# Fitting a minibinder to a nucleotidyltransferase domain

The starting design was a helical minibinder of 81 residues, set against a polymerase beta nucleotidyltransferase domain-containing protein from Puniceicoccales.

Target sequence: MSFPKLSNFFEQQSDVCVAFLFGSRARGEAKASDWDFAVCFNGMPGSRLDDLARLERLRAALASVLSSREDCIDLVDLKRAPLNLCITVAEEGEILKGAETLELFRFYQRAWSLQEEFHFRKVNGL

Starting binder: MDEEEVIRALLSFFKESGEGNPYPRDYEEAADFFIVVLRKLLKLSDEELDEVMDELSPQLNDKQKRRLKRLIEAVRLERRQ

Here is the predicted structure of the unmutated complex.
């Protein structure tokens, strides 16, 4: 499945180094109603609140590009996301920006390391 | 800024893109407005933040409620640094 319009959009977002589409639209489900995106921002993380403002700017821009309501756009900051979301994105996400980048490689390393730790604890009864 | 003013600002923010706004929504201005509201939220006590949540929730749909809850939690975490 291909999303060139979304890839072009994210290429214009200089503060975003990695972007994924995930969820029902990445899986190609016929009746998907929501858009699920996951991103990494460039550089050192800002304050939690600054990063939230960056996400809200993206939500508004994506709603415009997709002719959708902001309520139908879900955005995840991968550097702050909970374990289950990171694993979901790593397993089913469609890359929109950042293929072959160091930031993408580091994301996959983190996601797989967290998944291995979870399996280790479950097997050992921890 | 009092609690009522913060509530009105947040309600407007969550509904602005679909509320018949006479401007196109400018994403940079939306982000700037959001930062102003966040700074005002940082000045509210935890009890006042609970009141903001309680007063807004009946006026929001489920998706907006989740966004509000995430926002309030981020404000509380920012205080702890």
């Amino acid at each position: 499945m291909s999303f060139p319009k979304l890839s072009n959009f994210f290429e214009q977002q200089s503060d975003v180094c990695v972007a994924f589409l995930f969820g029902s639209r990445a899986r190609g489900e016929a009746k998907a109603s929501d858009w699920d995106f996951a991103v990494c921002f460039n550089g050192m993380p800002g304050s939690r609140l600054d990063d939230l403002a960056r996400l809200e700017r993206l939500r508004a821009a994506l709603a415009s590009v997709l002719s959708s309501r902001e309520d139908c756009i879900d955005l995840v900051d991968l550097k702050r996301a909970p374990l289950n979301l990171c694993i979901t994105v790593a397993e089913e996400g469609e890359i929109l920006k950042g293929a072959e980048t160091l930031e993408l490689f580091r994301f996959y390393q983190r996601a797989w390391s967290l998944q291995e730790e979870f399996h280790f604890r479950k097997v050992n009864g921890l | 800024m009092d609690e009522e003013e913060v509530i009105r600002a947040l309600l407007s923010f969550f509904k602005e893109s679909g509320e018949g706004n006479p401007y196109p929504r400018d994403y940079e201005e939306a982000a700037d407005f959001f930062i102003v509201v966040l700074r005002k939220l940082l000045k509210l006590s935890d009890e006042e933040l609970d009141e903001v949540m309680d007063e807004l929730s009946p006026q929001l749909n489920d998706k907006q409620k989740r966004r509000l809850k995430r926002l309030i939690e981020a404000v509380r975490l920012e205080r702890r640094q």

Binder helix 2 lay along a helical stretch of the target running from L49 to A61. Binder helix 4 reached from target D34 and D71 to target R48 and L49, while R25, in a binder loop, paired with target E70. Nothing here was measured in the laboratory: all structures and effects on binding were computed.

## The acidic patch at target E56, E70 and D71

The mutant F34W/R67Y was predicted to bind more weakly than the starting design, its parent. Binder F34 had rested against target L52, A53 and E56, and binder R67 had formed salt bridges with target E56, E70 and D71, despite lying near the target's positive R59. The mutant could not be placed reliably, and the effects of the larger ring and the lost charge could not be separated.

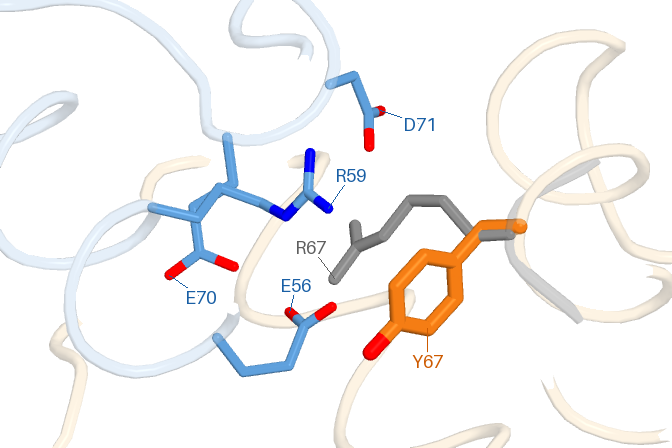
R67Y, overlaid on the parent's pose, with the old side chain in gray, the new one in orange and target E56, R59, E70 and D71 in blue. In every panel, a dashed line is a polar contact in that particular model; only those that persist from model to model count as bonds in the text.

R67Q alone was disfavored by the calculation, and its position on the target was uncertain. Glutamine can form hydrogen bonds but is neutral and shorter than arginine, which suggested that the acidic patch needed a long, positive partner.

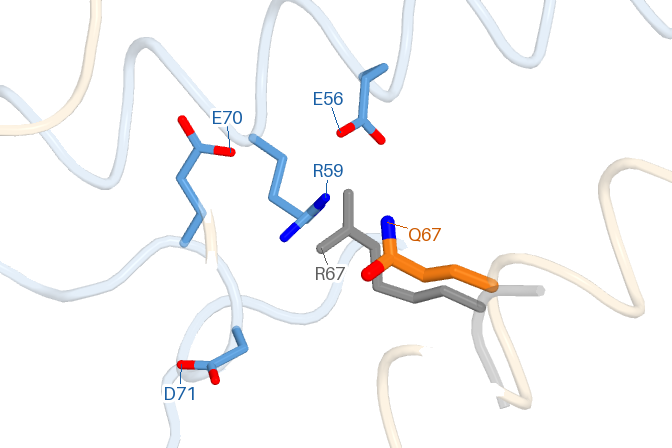
R67Q beside target E56, R59, E70 and D71.

R25K/R67H was less likely to bind, by the model, which found no dependable arrangement for it. Lysine kept the charge that had paired with target E70 but lacked arginine's broad guanidinium group. Histidine, short and mostly neutral, was probably a poor substitute for binder R67, though either change could have contributed.

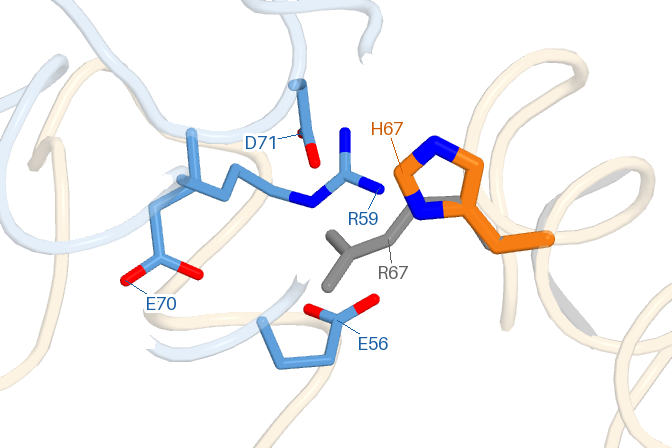
R67H, overlaid on the parent's pose, with target E56, R59, E70 and D71.

## Around target R57 and the binder's neighboring loop

Y27P/R70E was predicted to bind much more tightly and became the parent. Proline lay against target R57, A60 and A61, as tyrosine had. Binder R70 had only grazed target D74 and L75, and its replacement made no lasting contact. Elsewhere, binder S17 gained a backbone-to-backbone hydrogen bond with target E70 and binder A31 met target R57, while binder K63 stopped leaning on target D71. Proline often suits the start of a helix and may have seated helix 2 better, but neither change was tested alone.

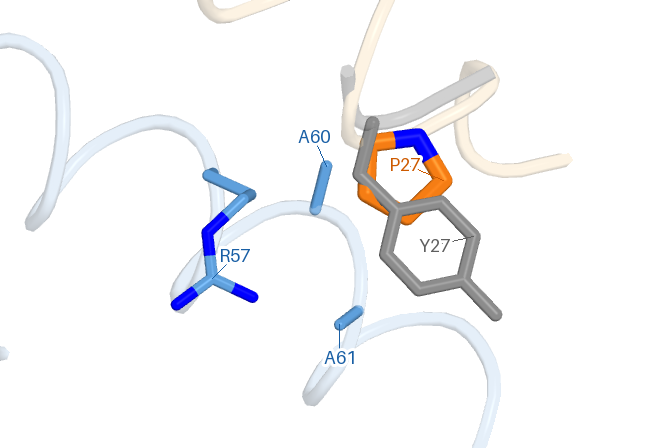
Y27P against target R57, A60 and A61.

On this new parent, R25Q was strongly disfavored by the calculation. It removed the salt bridge to target E70, and no clear binding position emerged. As a lone change, it pointed to this arginine as an anchor.

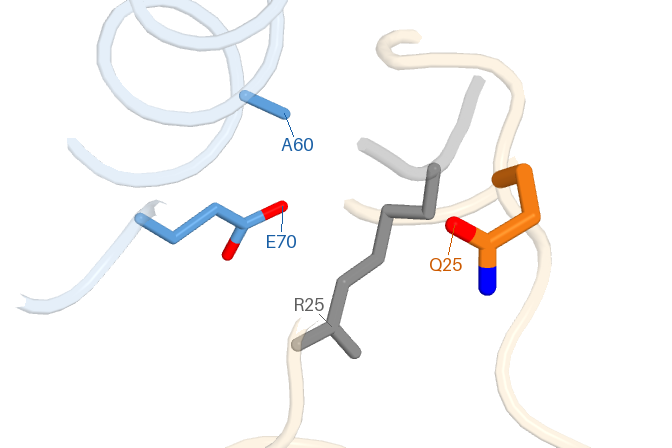
R25Q with target A60 and E70.

For R25Y/E28D, predicted binding was weaker. Binder Y25 offered target E70 a backbone hydrogen bond in place of the salt bridge, and binder S17 lost its backbone bond with target D71. Binder D28 formed a salt bridge with target R57, which E28 had simply rested against in this parent. The new charge pair apparently did not make up for the losses.

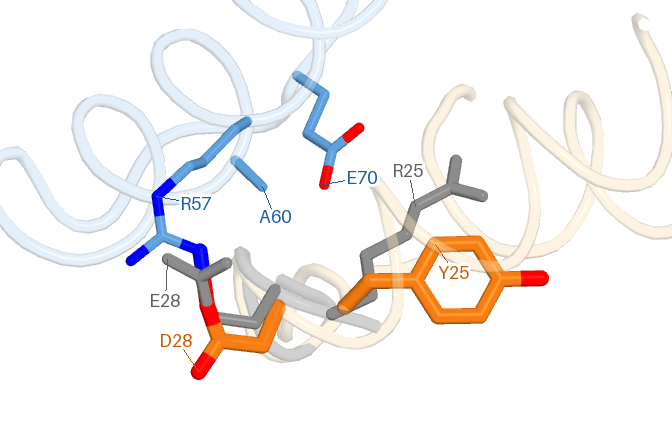
R25Y/E28D with target R57, A60 and E70.

## The flanks near target L49 and D71

S17E/L77F was about as likely to bind as the parent, by the model, and was not carried forward. Binder S17 had hydrogen-bonded with target E70 and D71, whereas E17 held no consistent contact. Binder F77 only brushed target R48, where leucine had packed, and binder K63 lost a hydrogen bond to the backbone of target D71. The contacts did not explain why these losses were tolerated.

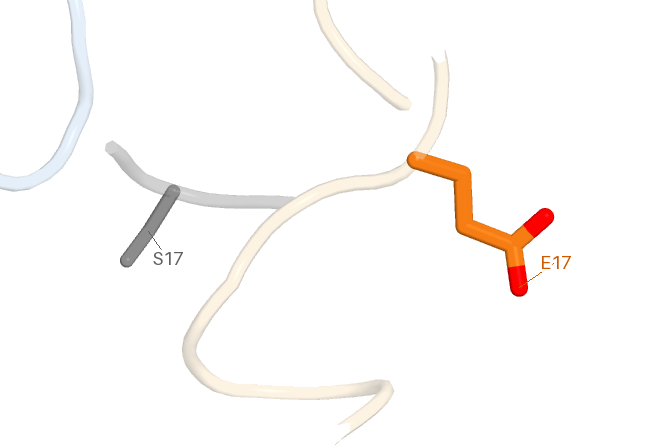
S17E, with the parent overlaid on the mutant's pose and no target residue near enough to draw.

A74E/E78K was predicted to bind far more weakly. Binder A74 had sat against target R48 and binder E78 against target L49, but the mutant had no trustworthy placement. Glutamate might seem a natural partner for that arginine, yet it may have lacked room, or the charge reversal at binder position 78 may have been costly.

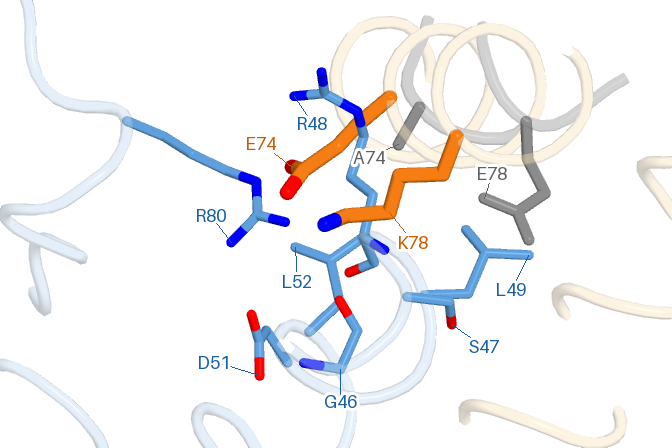
A74E/E78K, overlaid on the parent's pose, with target residues including R48, L49 and L52.

The calculation disfavored Q64Y/R67Q. Binder Y64 lay against target D71 without glutamine's hydrogen bond, and binder Q67 traded salt bridges with target E56 and D71 for a hydrogen bond to E56. Bonds from binder S17 to target E70 and binder N61 to target D71 also disappeared. Removing the like charge near target R59 seemingly could not offset a thinner polar network.

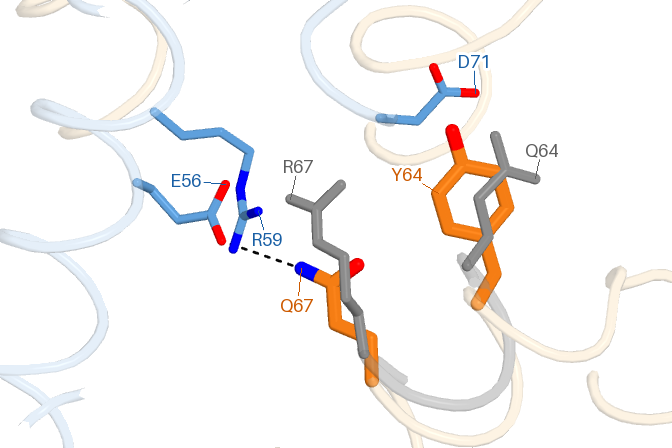
Q64Y/R67Q among target E56, R59 and D71.

E19G/L42H made binding less likely, by the model. Binder E19 had rested on target R69, while glycine only skimmed R69 and D71. Histidine did not keep binder L42's hydrophobic contact with target L49, and binder N61 lost its hydrogen bond to target D71. Poorer packing on either flank could have been responsible.

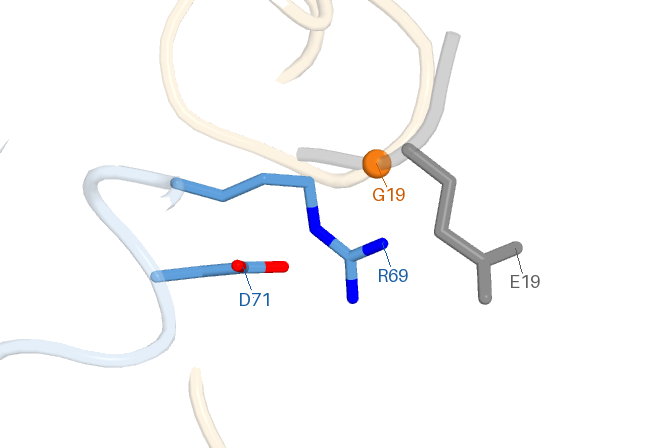
E19G near target R69 and D71.

With R25I/A74I, predicted binding was much weaker, and the binder's position was unresolved. The changes removed the charge facing target E70 and put a branched side chain where alanine had met target R48. Since R25Q alone had been very damaging, this mutant said little about binder position 74.

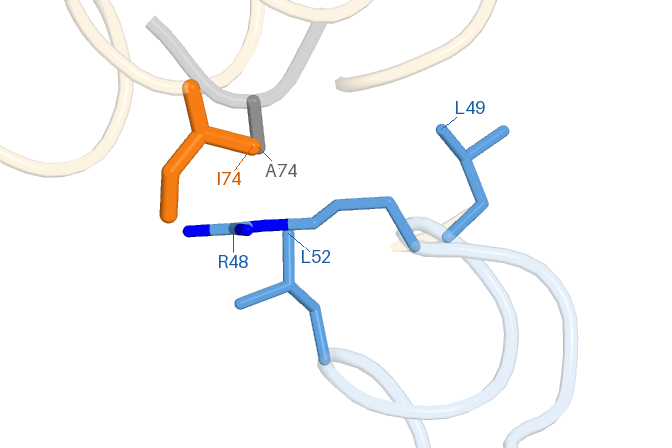
A74I beside target R48, L49 and L52.

## The helical face from target L49 to A61

P27Y/A31Y was disfavored by the calculation. Binder Y27 covered the same target residues as proline, R57, A60 and A61, and binder Y31 added target A53 to alanine's contact with R57. Broader contact was therefore no guarantee of improvement. The result fitted a role for proline in shaping the helix, although bulk at binder position 31 could also have mattered.

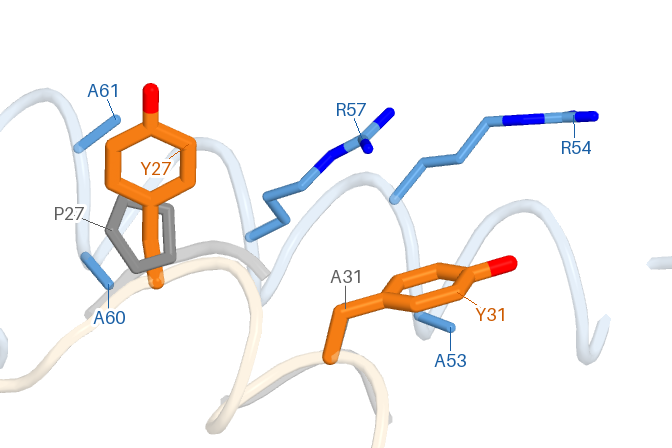
P27Y/A31Y along target A53, R54, R57, A60 and A61.

V75F was far less likely to bind, by the model. Valine had made only glancing contact with target L49, yet the mutant could not be docked convincingly. The large ring may have crowded the interface or disturbed the binder's own helix packing.

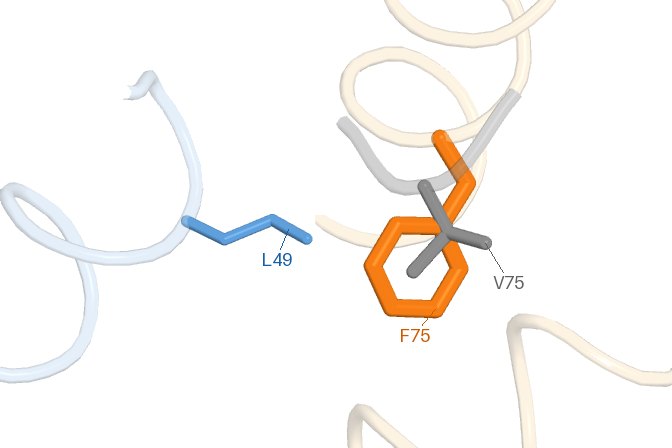
V75F next to target L49.

A31Q/L38I was strongly favored by the calculation and became the parent. Binder Q31 kept alanine's contact with target R57, hydrogen-bonded to it and reached target A53, while binder I38 stayed on target L49. Binder G18 gained a backbone hydrogen bond to target R69, binder E70 met target L52, and binder A74 met target L49. Glutamine's flexible stem and polar tip plausibly suited this site, but isoleucine's different shape may also have improved the fit.

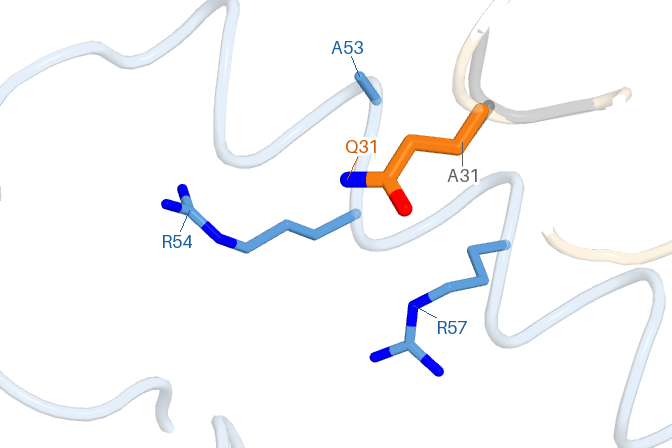
A31Q with target A53, R54 and R57.

F13M/L71V was predicted to bind more weakly than this parent. The ring of binder F13 had pressed against target E56, which methionine scarcely reached, and binder position 71 remained marginal to target L49 and L52. Binder Y23 gained a hydrogen bond to target E56 and binder K63 settled against target D74, but binder E16 approached the like-charged target D71. Binder S17 and G18 lost backbone bonds to target D71 and R69, respectively, and binder P24 left target S64. Such scattered effects suggested that altered packing had shifted the binder.

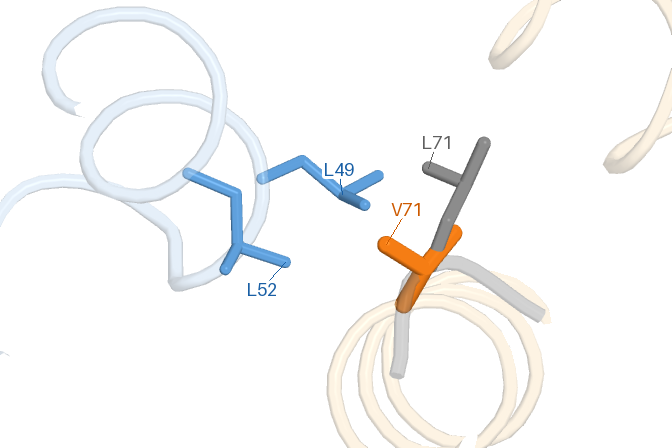
L71V near target L49 and L52.

## The rim from target A60 to D71

G18S was more likely to bind, by the model, and was carried forward. Serine kept glycine's backbone hydrogen bond to target R69 and added another to target D71. Being less flexible than glycine, it may also have steadied this part of binder helix 1.

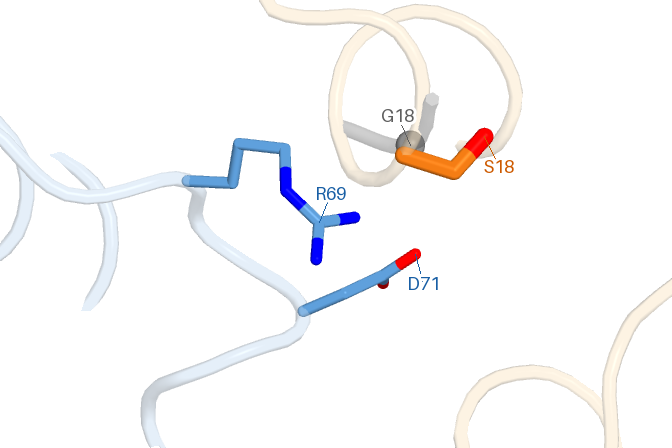
G18S with target R69 and D71.

P27L/E73S was predicted to bind much more weakly. Leucine still lay against target A60 and A61 but lost proline's contact with R57. Binder S73 gave up glutamate's faint contact with target R48, and binder S18 lost its backbone bond to target R69. Loss of proline was again a plausible cause, though it was not isolated.

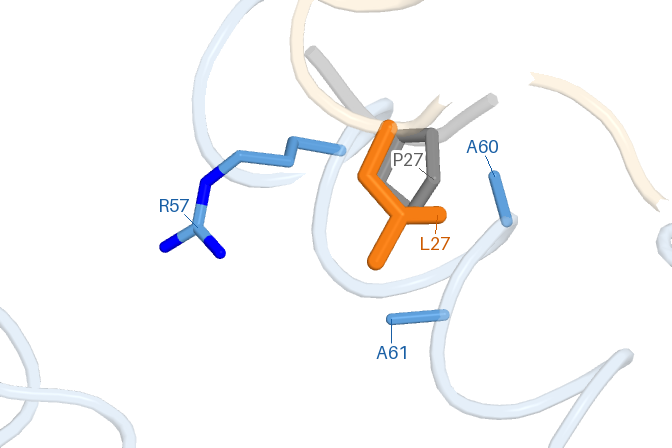
P27L against target R57, A60 and A61.

## What this target wants from a binder

The best design carried G18S/Y27P/A31Q/L38I/R70E. It was predicted to bind far more tightly than the start, through a confidently modelled interface.

Final binder: MDEEEVIRALLSFFKESSEGNPYPRDPEEAQDFFIVVIRKLLKLSDEELDEVMDELSPQLNDKQKRRLKELIEAVRLERRQ

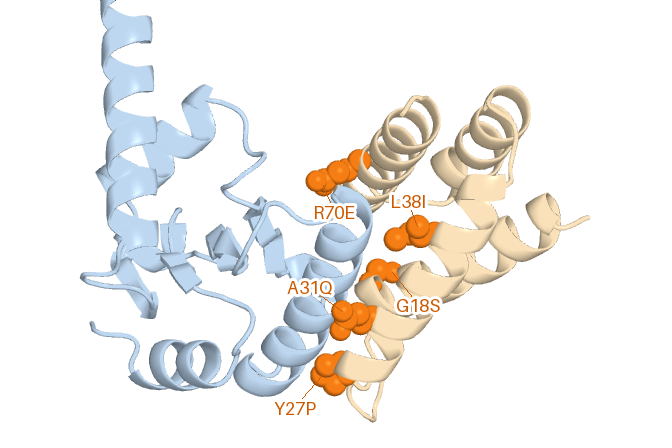
The final complex, with the target in pale blue, the binder in pale orange and side chains that differ from the start as orange spheres.

The predictions favored long, positive side chains facing the target's acids: binder R25 at target E70, and binder R67 at target E56 and D71. Binder K63, never varied, paired with target D34 and D74. Neutral polar residues at binder positions 17, 18, 61 and 64 hydrogen-bonded to target D71, with serine preferred over glycine at 18, although S17 appeared replaceable.

Along the target's helical face, the favored binder had compact P27 and flexible, polar Q31 around target R57, each introduced alongside another change. Hydrophobic binder F13, F34, I35, I38 and L42 together covered target L49, A53 and E56.

The predictions argued most directly against replacing binder R25 or R67 and against a bulky ring at binder position 75. Paired changes also cautioned, less firmly, against removing binder P27, enlarging binder A74, or giving up the packing of binder F13 and L42.